# Fitting a minibinder to a Xanthomonas JAB domain

How does a small protein hold on to a surface that is part oil and part salt? The site in question, on a JAB domain-containing protein from Xanthomonas, was mostly helical, with leucines and alanines lying among charged side chains. A partner had to cover the nonpolar groups while leaving the charges with either water or a suitable neighbour.

The target sequence: MGGLPIHSPDQAGSYLVARCAHLSHEVFGVVFLDNKHHILATEHLFSGTIDGCDVHPRVVAKRALDLNAVAVILFHNHPSGNPEPSEADRKVTQHLQEALGLLDIRVLDHLVIGGRQHTSLAARGWV

The starting binder, 64 residues long: DSEEERENVRRIRRLIERLAAALPPSNRKVTEWIVKLLRRMLKKNPYLSEEEVVRIFEFFLKNQ

Backbone model:
Amino acid sequence: MGGLPIHSPDQAGSYLVARCAHLSHEVFGVVFLDNKHHILATEHLFSGTIDGCDVHPRVVAKRALDLNAVAVILFHNHPSGNPEPSEADRKVTQHLQEALGLLDIRVLDHLVIGGRQHTSLAARGWV
Amino acid sequence: DSEEERENVRRIRRLIERLAAALPPSNRKVTEWIVKLLRRMLKKNPYLSEEEVVRIFEFFLKNQ
């Protein structure tokens, strides 16, 4: 395969842990994927206070369209090291699924990164 | 690329223009973005529905 696609939550999780492990503040980002799930870009789109990120669907939608993405993986880190998703994480995921779904862009997963651990919302049935 | 397809494209173009024209000038930048988005979608899907157009306007105006 030319450039390995993301095949699993564990593969995506390992990739994102490596990118997020050193962060001391909360960042919300998106992995933009083509139709074969190869990575087009990985971008940290929002930074928040210690207590959360303010995620704007139009910004995510604009980047996805600019990159010709057909699918995305959402991610954010908890500086505490706790990878457990919050209710806010679920609501943001549903909100972005609605926005991107209007554009025929699939949200494949949302990974919550806590230190060297990750939790897949898709594995929980929440994506 | 049937006559039905062309009729839908004309109908949806008119709807996009009507909805955009009804919005106040304070929404001009987001309105232009929505119009550009919808035109791109219509090019890819000539059967884009009125319901989809309205949902897209409503969503992105509410969530600017």
């Amino acid at each position: 395969m030319g450039g390995l696609p993301i095949h699993s939550p564990d593969q995506a999780g390992s990739y994102l842990v490596a990118r997020c492990a050193h962060l001391s503040h909360e960042v919300f980002g998106v992995v933009f994927l083509d139709n074969k799930h190869h990575i087009l870009a990985t971008e940290h789109l929002f930074s928040g206070t210690i207590d959360g990120c303010d995620v704007h669907p139009r910004v995510v939608a604009k980047r996805a369209l600019d990159l010709n993405a057909v699918a995305v993986i959402l991610f954010h880190n908890h500086p505490s090291g706790n990878p457990e998703p919050s209710e806010a994480d679920r609501k943001v995921t549903q909100h972005l699924q609605e926005a991107l779904g209007l554009l025929d862009i699939r949200v494949l997963d949302h990974l919550v990164i806590g230190g060297r651990q990750h939790t897949s919302l898709a594995a929980r049935g929440w994506v | 690329d049937s006559e039905e397809e062309r009729e839908n494209v004309r109908r949806i173009r008119r709807l996009i223009e009507r909805l955009a024209a009804a919005l106040p000038p304070s929404n001009r930048k987001v309105t232009e973005w929505i119009v550009k988005l919808l035109r791109r979608m219509l090019k890819k899907n000539p059967y884009l529905s009125e319901e989809e157009v309205v949902r897209i306007f409503e969503f992105f105006l509410k969530n600017q």

Every structure and binding effect here was computed, and none was measured.

The binder presented its second and third helices and its C-terminal tail to the target. A script chose the substitutions, and each candidate was compared with the template, meaning the best design up to that point.

## F59→N

We began on the binder's third helix, where F59 lay against the target's P57, H95, E98, A99 and L102. The predicted interaction of the F59→N candidate lost strength against the template. No reliable bound arrangement emerged, leaving no new contacts to inspect. Presumably a small, polar amide could not replace the broad face of the ring.

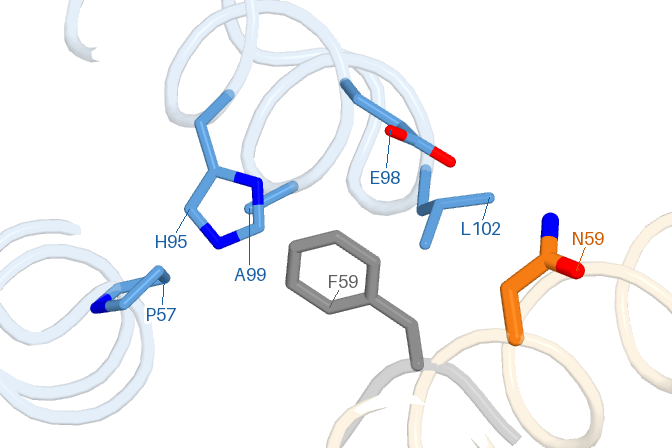
F59→N laid onto the template's pose near target P57, H95, E98, A99 and L102, with the old side chain gray, the new one orange and target residues blue. The close-ups each come from a single predicted structure, whose polar contacts are dashed; the text follows the consensus of the predictions, so the two can differ.

## R40→M

On the binder's second helix, R40 only grazed the target's L65. R40→M seemed neutral for predicted binding. The methionine did settle against L65, as suits a flexible nonpolar chain, but that contact apparently added too little to matter. The template stayed.

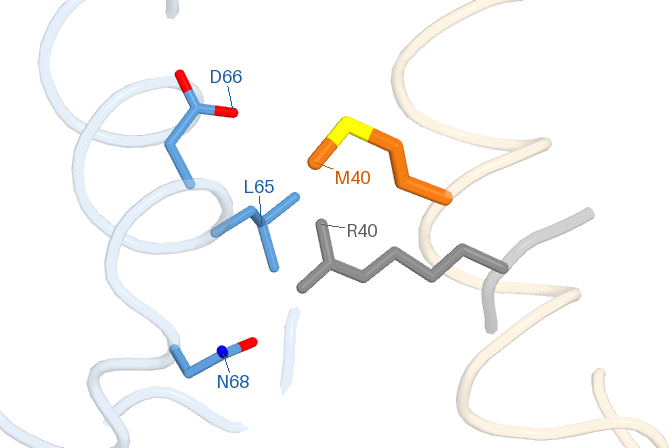
R40→M with target L65, D66 and N68.

## L37→I/I56→V

Next came a pair of binder residues: L37 rested on the target's L103, and I56 on its L102. The L37→I/I56→V candidate was predicted to bind about equally well, and was not kept.

I37 now leaned on target L65, V56 only brushed L102 and L103, and the binder's F60 picked up L103. These conservative changes seem to have redistributed the nonpolar packing without improving it.

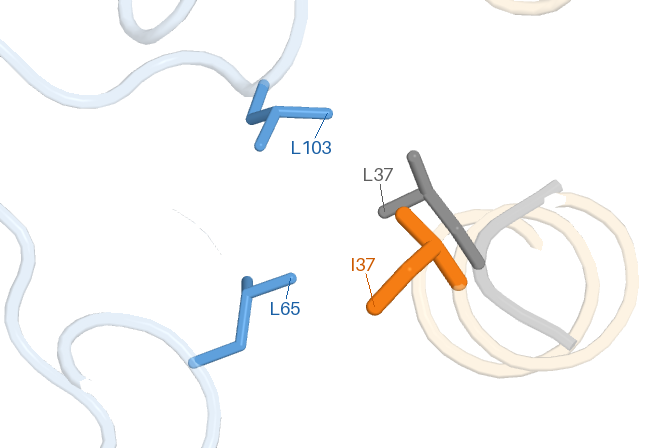
L37→I with target L65 and L103.

## F59→T

This candidate put threonine in place of the binder's F59, the ring spanning target P57, H95, E98, A99 and L102. With F59→T applied, the modelled hold on the target weakened. The complex could not be placed with confidence. Threonine is short and partly polar, and likely left much of that patch uncovered.

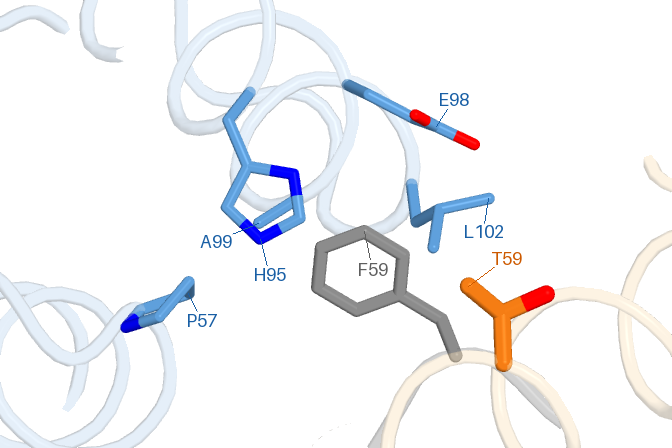
F59→T laid onto the template's pose, with target P57, H95, E98, A99 and L102.

## F59→T/N63→G

Here the same replacement of the ring was combined with a change at binder N63, which touched and hydrogen-bonded to the target's H95. With F59→T/N63→G, the binder appeared in the calculation to bind less tightly. Again the docking was uncertain. Glycine has no side chain to make that hydrogen bond, but F59→T had already done harm alone, so the worth of N63 remained unknown.

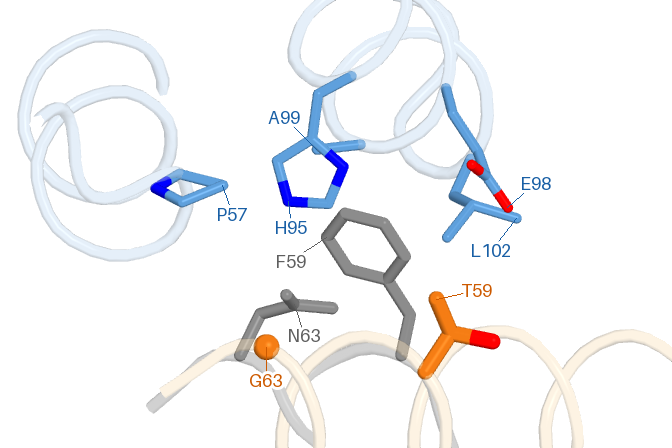
F59→T/N63→G laid onto the template's pose, with target P57, H95, E98, A99 and L102.

## F60→R

The binder's neighbouring ring, F60, sat against target P57, R58 and A61. F60→R raised a flag for a predicted loss of affinity. No trustworthy complex was found. An arginine here would bring positive charge into a largely nonpolar spot beside the target's own R58, which plausibly explains the loss.

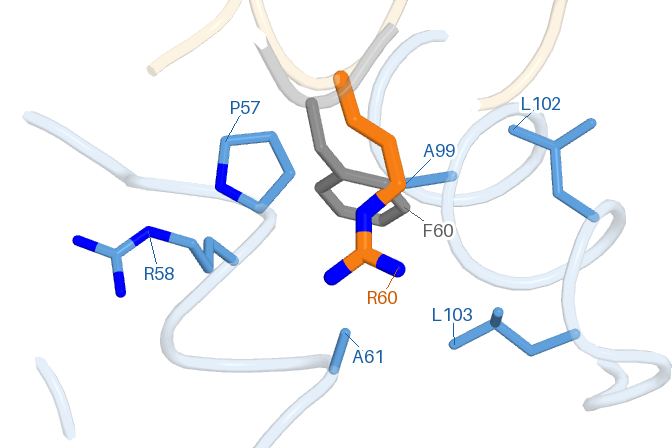
F60→R laid onto the template's pose, with target P57, R58, A61, A99, L102 and L103.

## L37→A

Back on the second helix, alanine replaced the binder's L37, which rested on target L103. The modelled interaction gained strength, and L37→A was carried forward.

A37 itself hardly reached L65 or L103, so look at its neighbours. The binder's W33 gained contact with both of those target leucines, and its I56 gained L103. Trimming the side chain may have let these larger groups settle in, whereas the isoleucine tried earlier had kept the bulk of leucine.

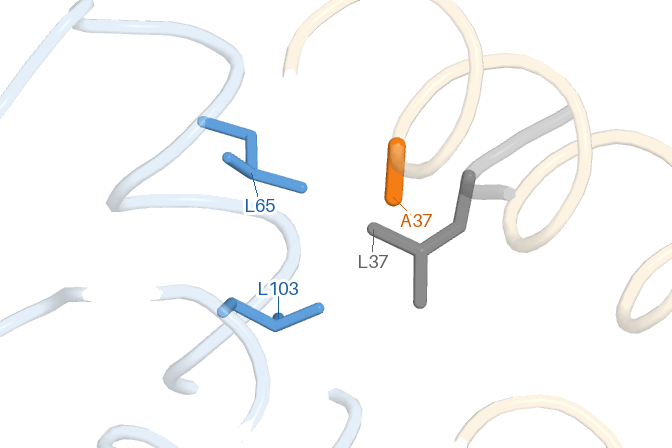
L37→A with target L65 and L103.

## E7→R/K43→R

Neither E7, on the binder's first helix, nor K43, on its second, had any lasting contact with the target. E7→R/K43→R seemed to help predicted binding, and both substitutions entered the template.

The arginines made no stable contact either, so the interface did not explain the gain. The binder had become more positive, which might have mattered, but neither substitution could be credited individually.

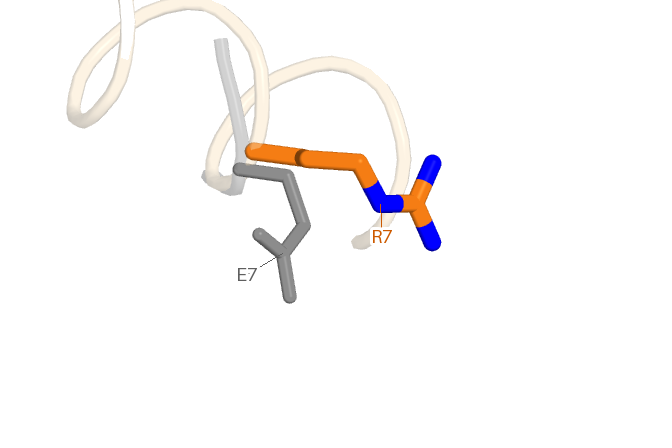
E7→R, with no target residue close enough to be drawn.

## R40→H

In this template, the binder's R40 lay against target L65 and hydrogen-bonded to N68. The R40→H candidate was predicted to bind better, and became the template.

Histidine kept the L65 contact and gave up the hydrogen bond. Methionine had also reached L65, without benefit in an earlier template, so touching that leucine was not sufficient. Perhaps a compact ring fitted better than a long, flexible chain.

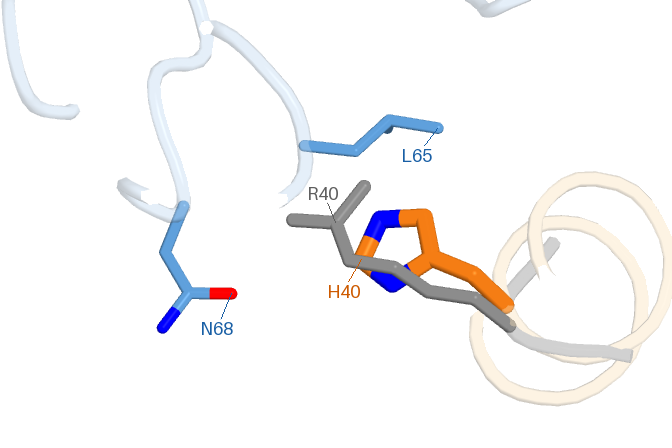
R40→H with target L65 and N68.

## V30→Q

The binder's V30, early in the second helix, nestled against target R58. When V30→Q was applied, the computed interaction weakened sharply.

Glutamine still touched R58 and even added a hydrogen bond to it, while the binder's I56 lost contact with target L102. The longer, polar side chain may have nudged the binder out of position. An exposed hydrogen bond competes with water, and would be poor payment for disturbed packing.

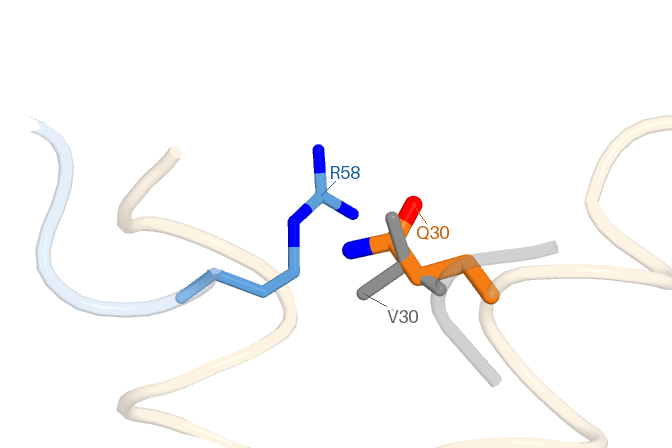
V30→Q with target R58.

## Q64→P

The binder's C-terminal Q64 had started with a backbone hydrogen bond to target R58, but by now only skimmed H56 and R58. With Q64→P, the modelled binder appeared to hold the target more tightly, and the proline was kept.

P64 made just a glancing contact with R58, which could hardly account for the gain. Proline restricts the backbone, so it may have steadied the tail.

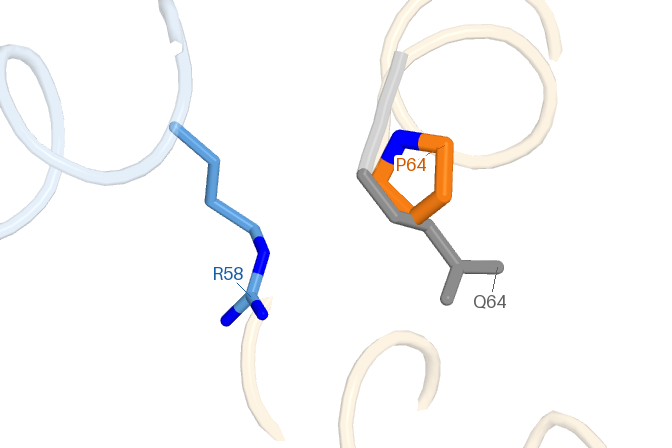
Q64→P with target R58.

## M41→R

On the second helix, the binder's M41 lay against target L103. M41→R was flagged for a predicted drop in affinity.

Yet the arginine kept L103, hydrogen-bonded to the backbone of target L102, and formed a salt bridge with D104. One reading is that these bonds did not repay the cost of stripping water from a charged group beside the leucines, a cost that methionine avoids.

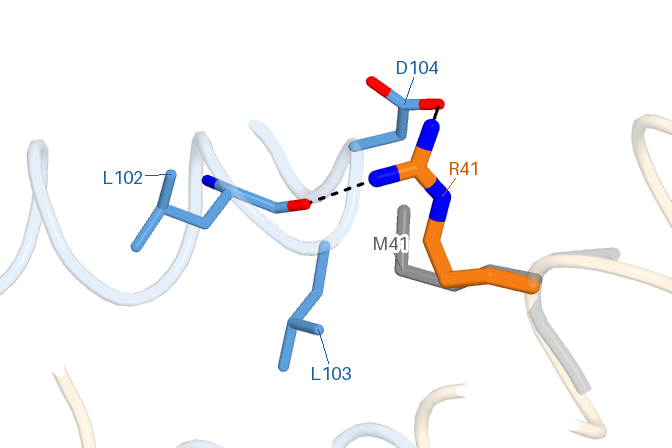
M41→R with target L102, L103 and D104.

## P25→D

The binder's P25 sat in the loop before the second helix, with no persistent target contact. The P25→D candidate kept the predicted strength of the template and did not replace it. Aspartate also stayed clear of the target, and was presumably accommodated by the surrounding water.

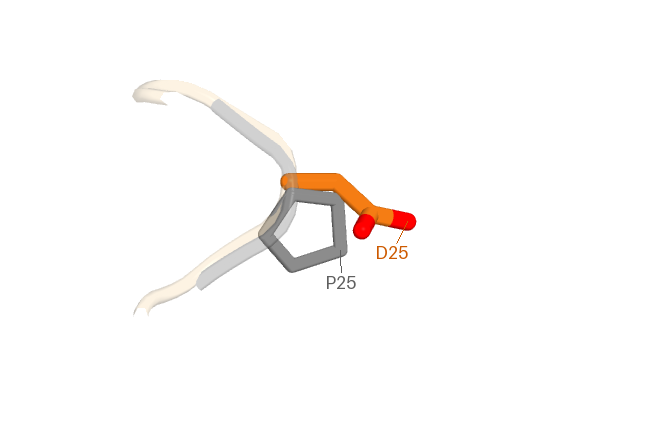
P25→D, with no target residue close enough to be drawn.

## I56→E

On the third helix, the binder's I56 now covered both L102 and L103 of the target. I56→E seemed to hurt predicted binding badly. The calculation settled on no convincing complex. Valine had been tolerated here alongside L37→I, which suggests that the trouble was chemical: leucines offer nothing to a carboxylate pulled out of water.

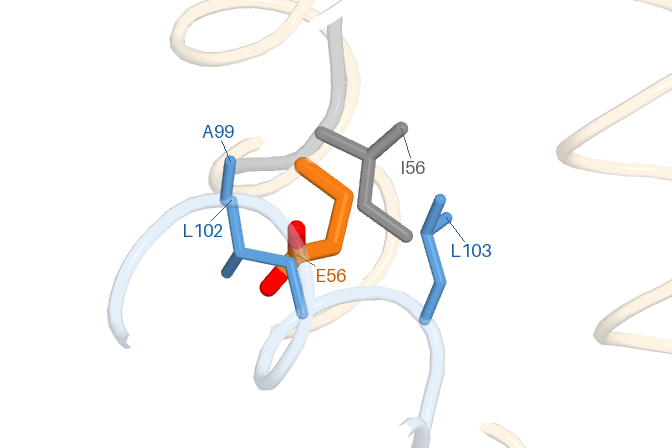
I56→E laid onto the template's pose, with target A99, L102 and L103.

## K62→A

The binder's K62, near the end of the third helix, did not consistently engage the target. The K62→A candidate was expected to bind about equally well, so the template stood. Alanine made no regular contact either, and since both residues suit a helix, there was probably little to gain or lose.

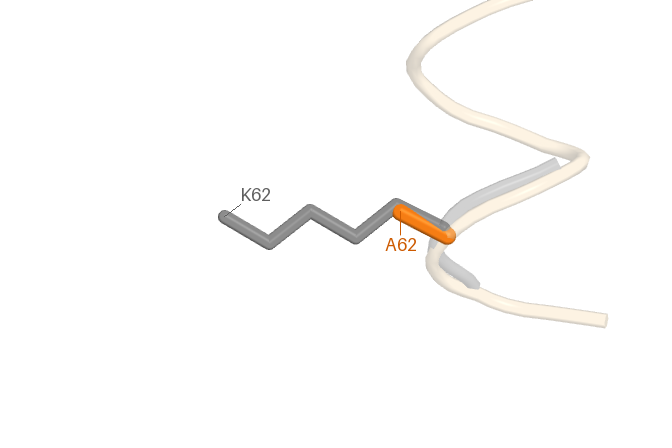
K62→A, with no target residue close enough to be drawn.

## R18→E/M41→R

This candidate changed the binder's R18, on the first helix and without steady target contact, together with M41, which rested on target L103. With R18→E/M41→R applied, the predicted interaction weakened.

E18 remained out of contact. R41 again hydrogen-bonded to the backbone of target L102, and it touched L103 and D104, this time without the salt bridge. M41→R had been unfavorable alone and was the likely cause, with no sign of rescue by R18→E.

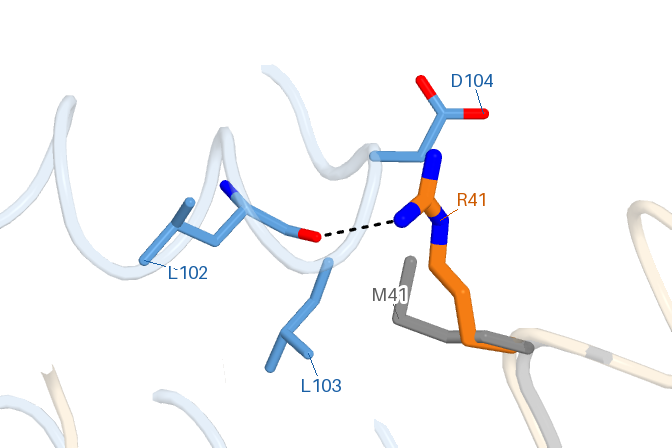
M41→R with target L102, L103 and D104.

## F59→L

Leucine was then tried at the binder's F59, which still spanned target P57, H95, E98, A99 and L102. With F59→L, the modelled binder appeared to bind far less tightly. No dependable binding position was found. Leucine is thoroughly nonpolar, so greasiness was evidently not enough. Taken with asparagine and threonine, this pointed to a need for the ring's size and flat shape.

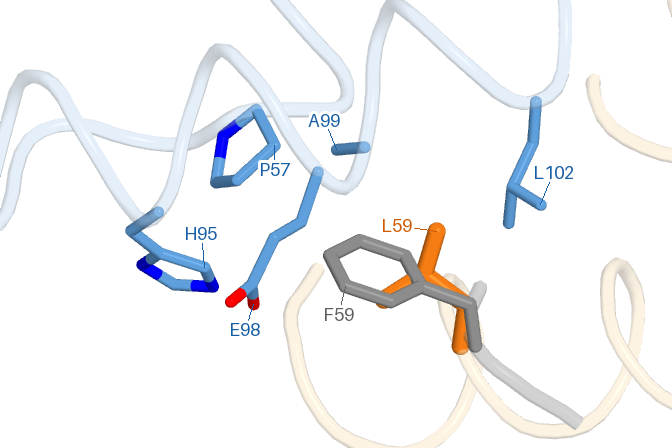
F59→L with target P57, H95, E98, A99 and L102.

## The resulting design

The best design was the template established by Q64→P, carrying E7→R/L37→A/R40→H/K43→R/Q64→P. Its predicted binding was far better than that of the starting binder, and its interface was modelled with confidence.

Its sequence: DSEEERRNVRRIRRLIERLAAALPPSNRKVTEWIVKALRHMLRKNPYLSEEEVVRIFEFFLKNP

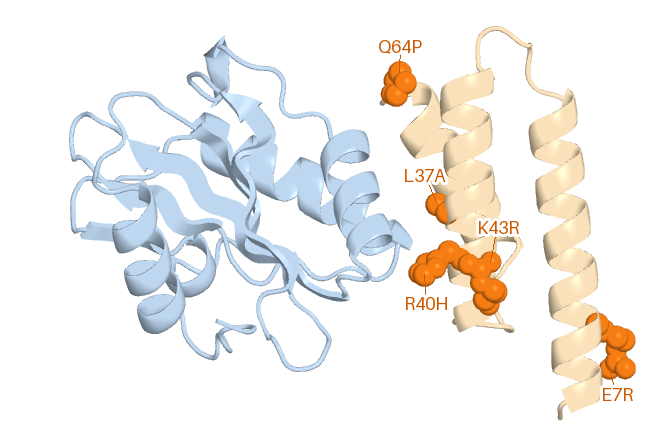
The whole final complex, with the target pale blue, the binder pale orange and the side chains that differ from the start as orange spheres.

## What this target wants from a binder

The predictions favored a nonpolar centre on the binder's third helix. That meant an aromatic F59 across target P57, H95, E98, A99 and L102, a second ring, F60, against R58, A61, A99 and L103, and an aliphatic I56 over L102 and L103. Nearby, the binder's R55 lay on L102 and its N63 hydrogen-bonded to H95, though neither was tested alone.

On the second helix, they favored a compact, nonpolar V30 against target R58, a histidine at 40 against L65, and an uncharged M41 against L103. A small residue at 37 seemed to leave room for the binder's W33, which was never varied and finally covered target R58, A61, K62 and L65. A terminal proline and the paired arginines at binder positions 7 and 43 were also favored, for reasons the contacts did not reveal.

The changes to avoid, by these predictions, were smaller non-aromatic residues at binder position 59, a longer polar residue at 30, and charge at 41, 56 or 60. At this site, a new hydrogen bond or salt bridge was a poor computed trade for a well-seated nonpolar side chain.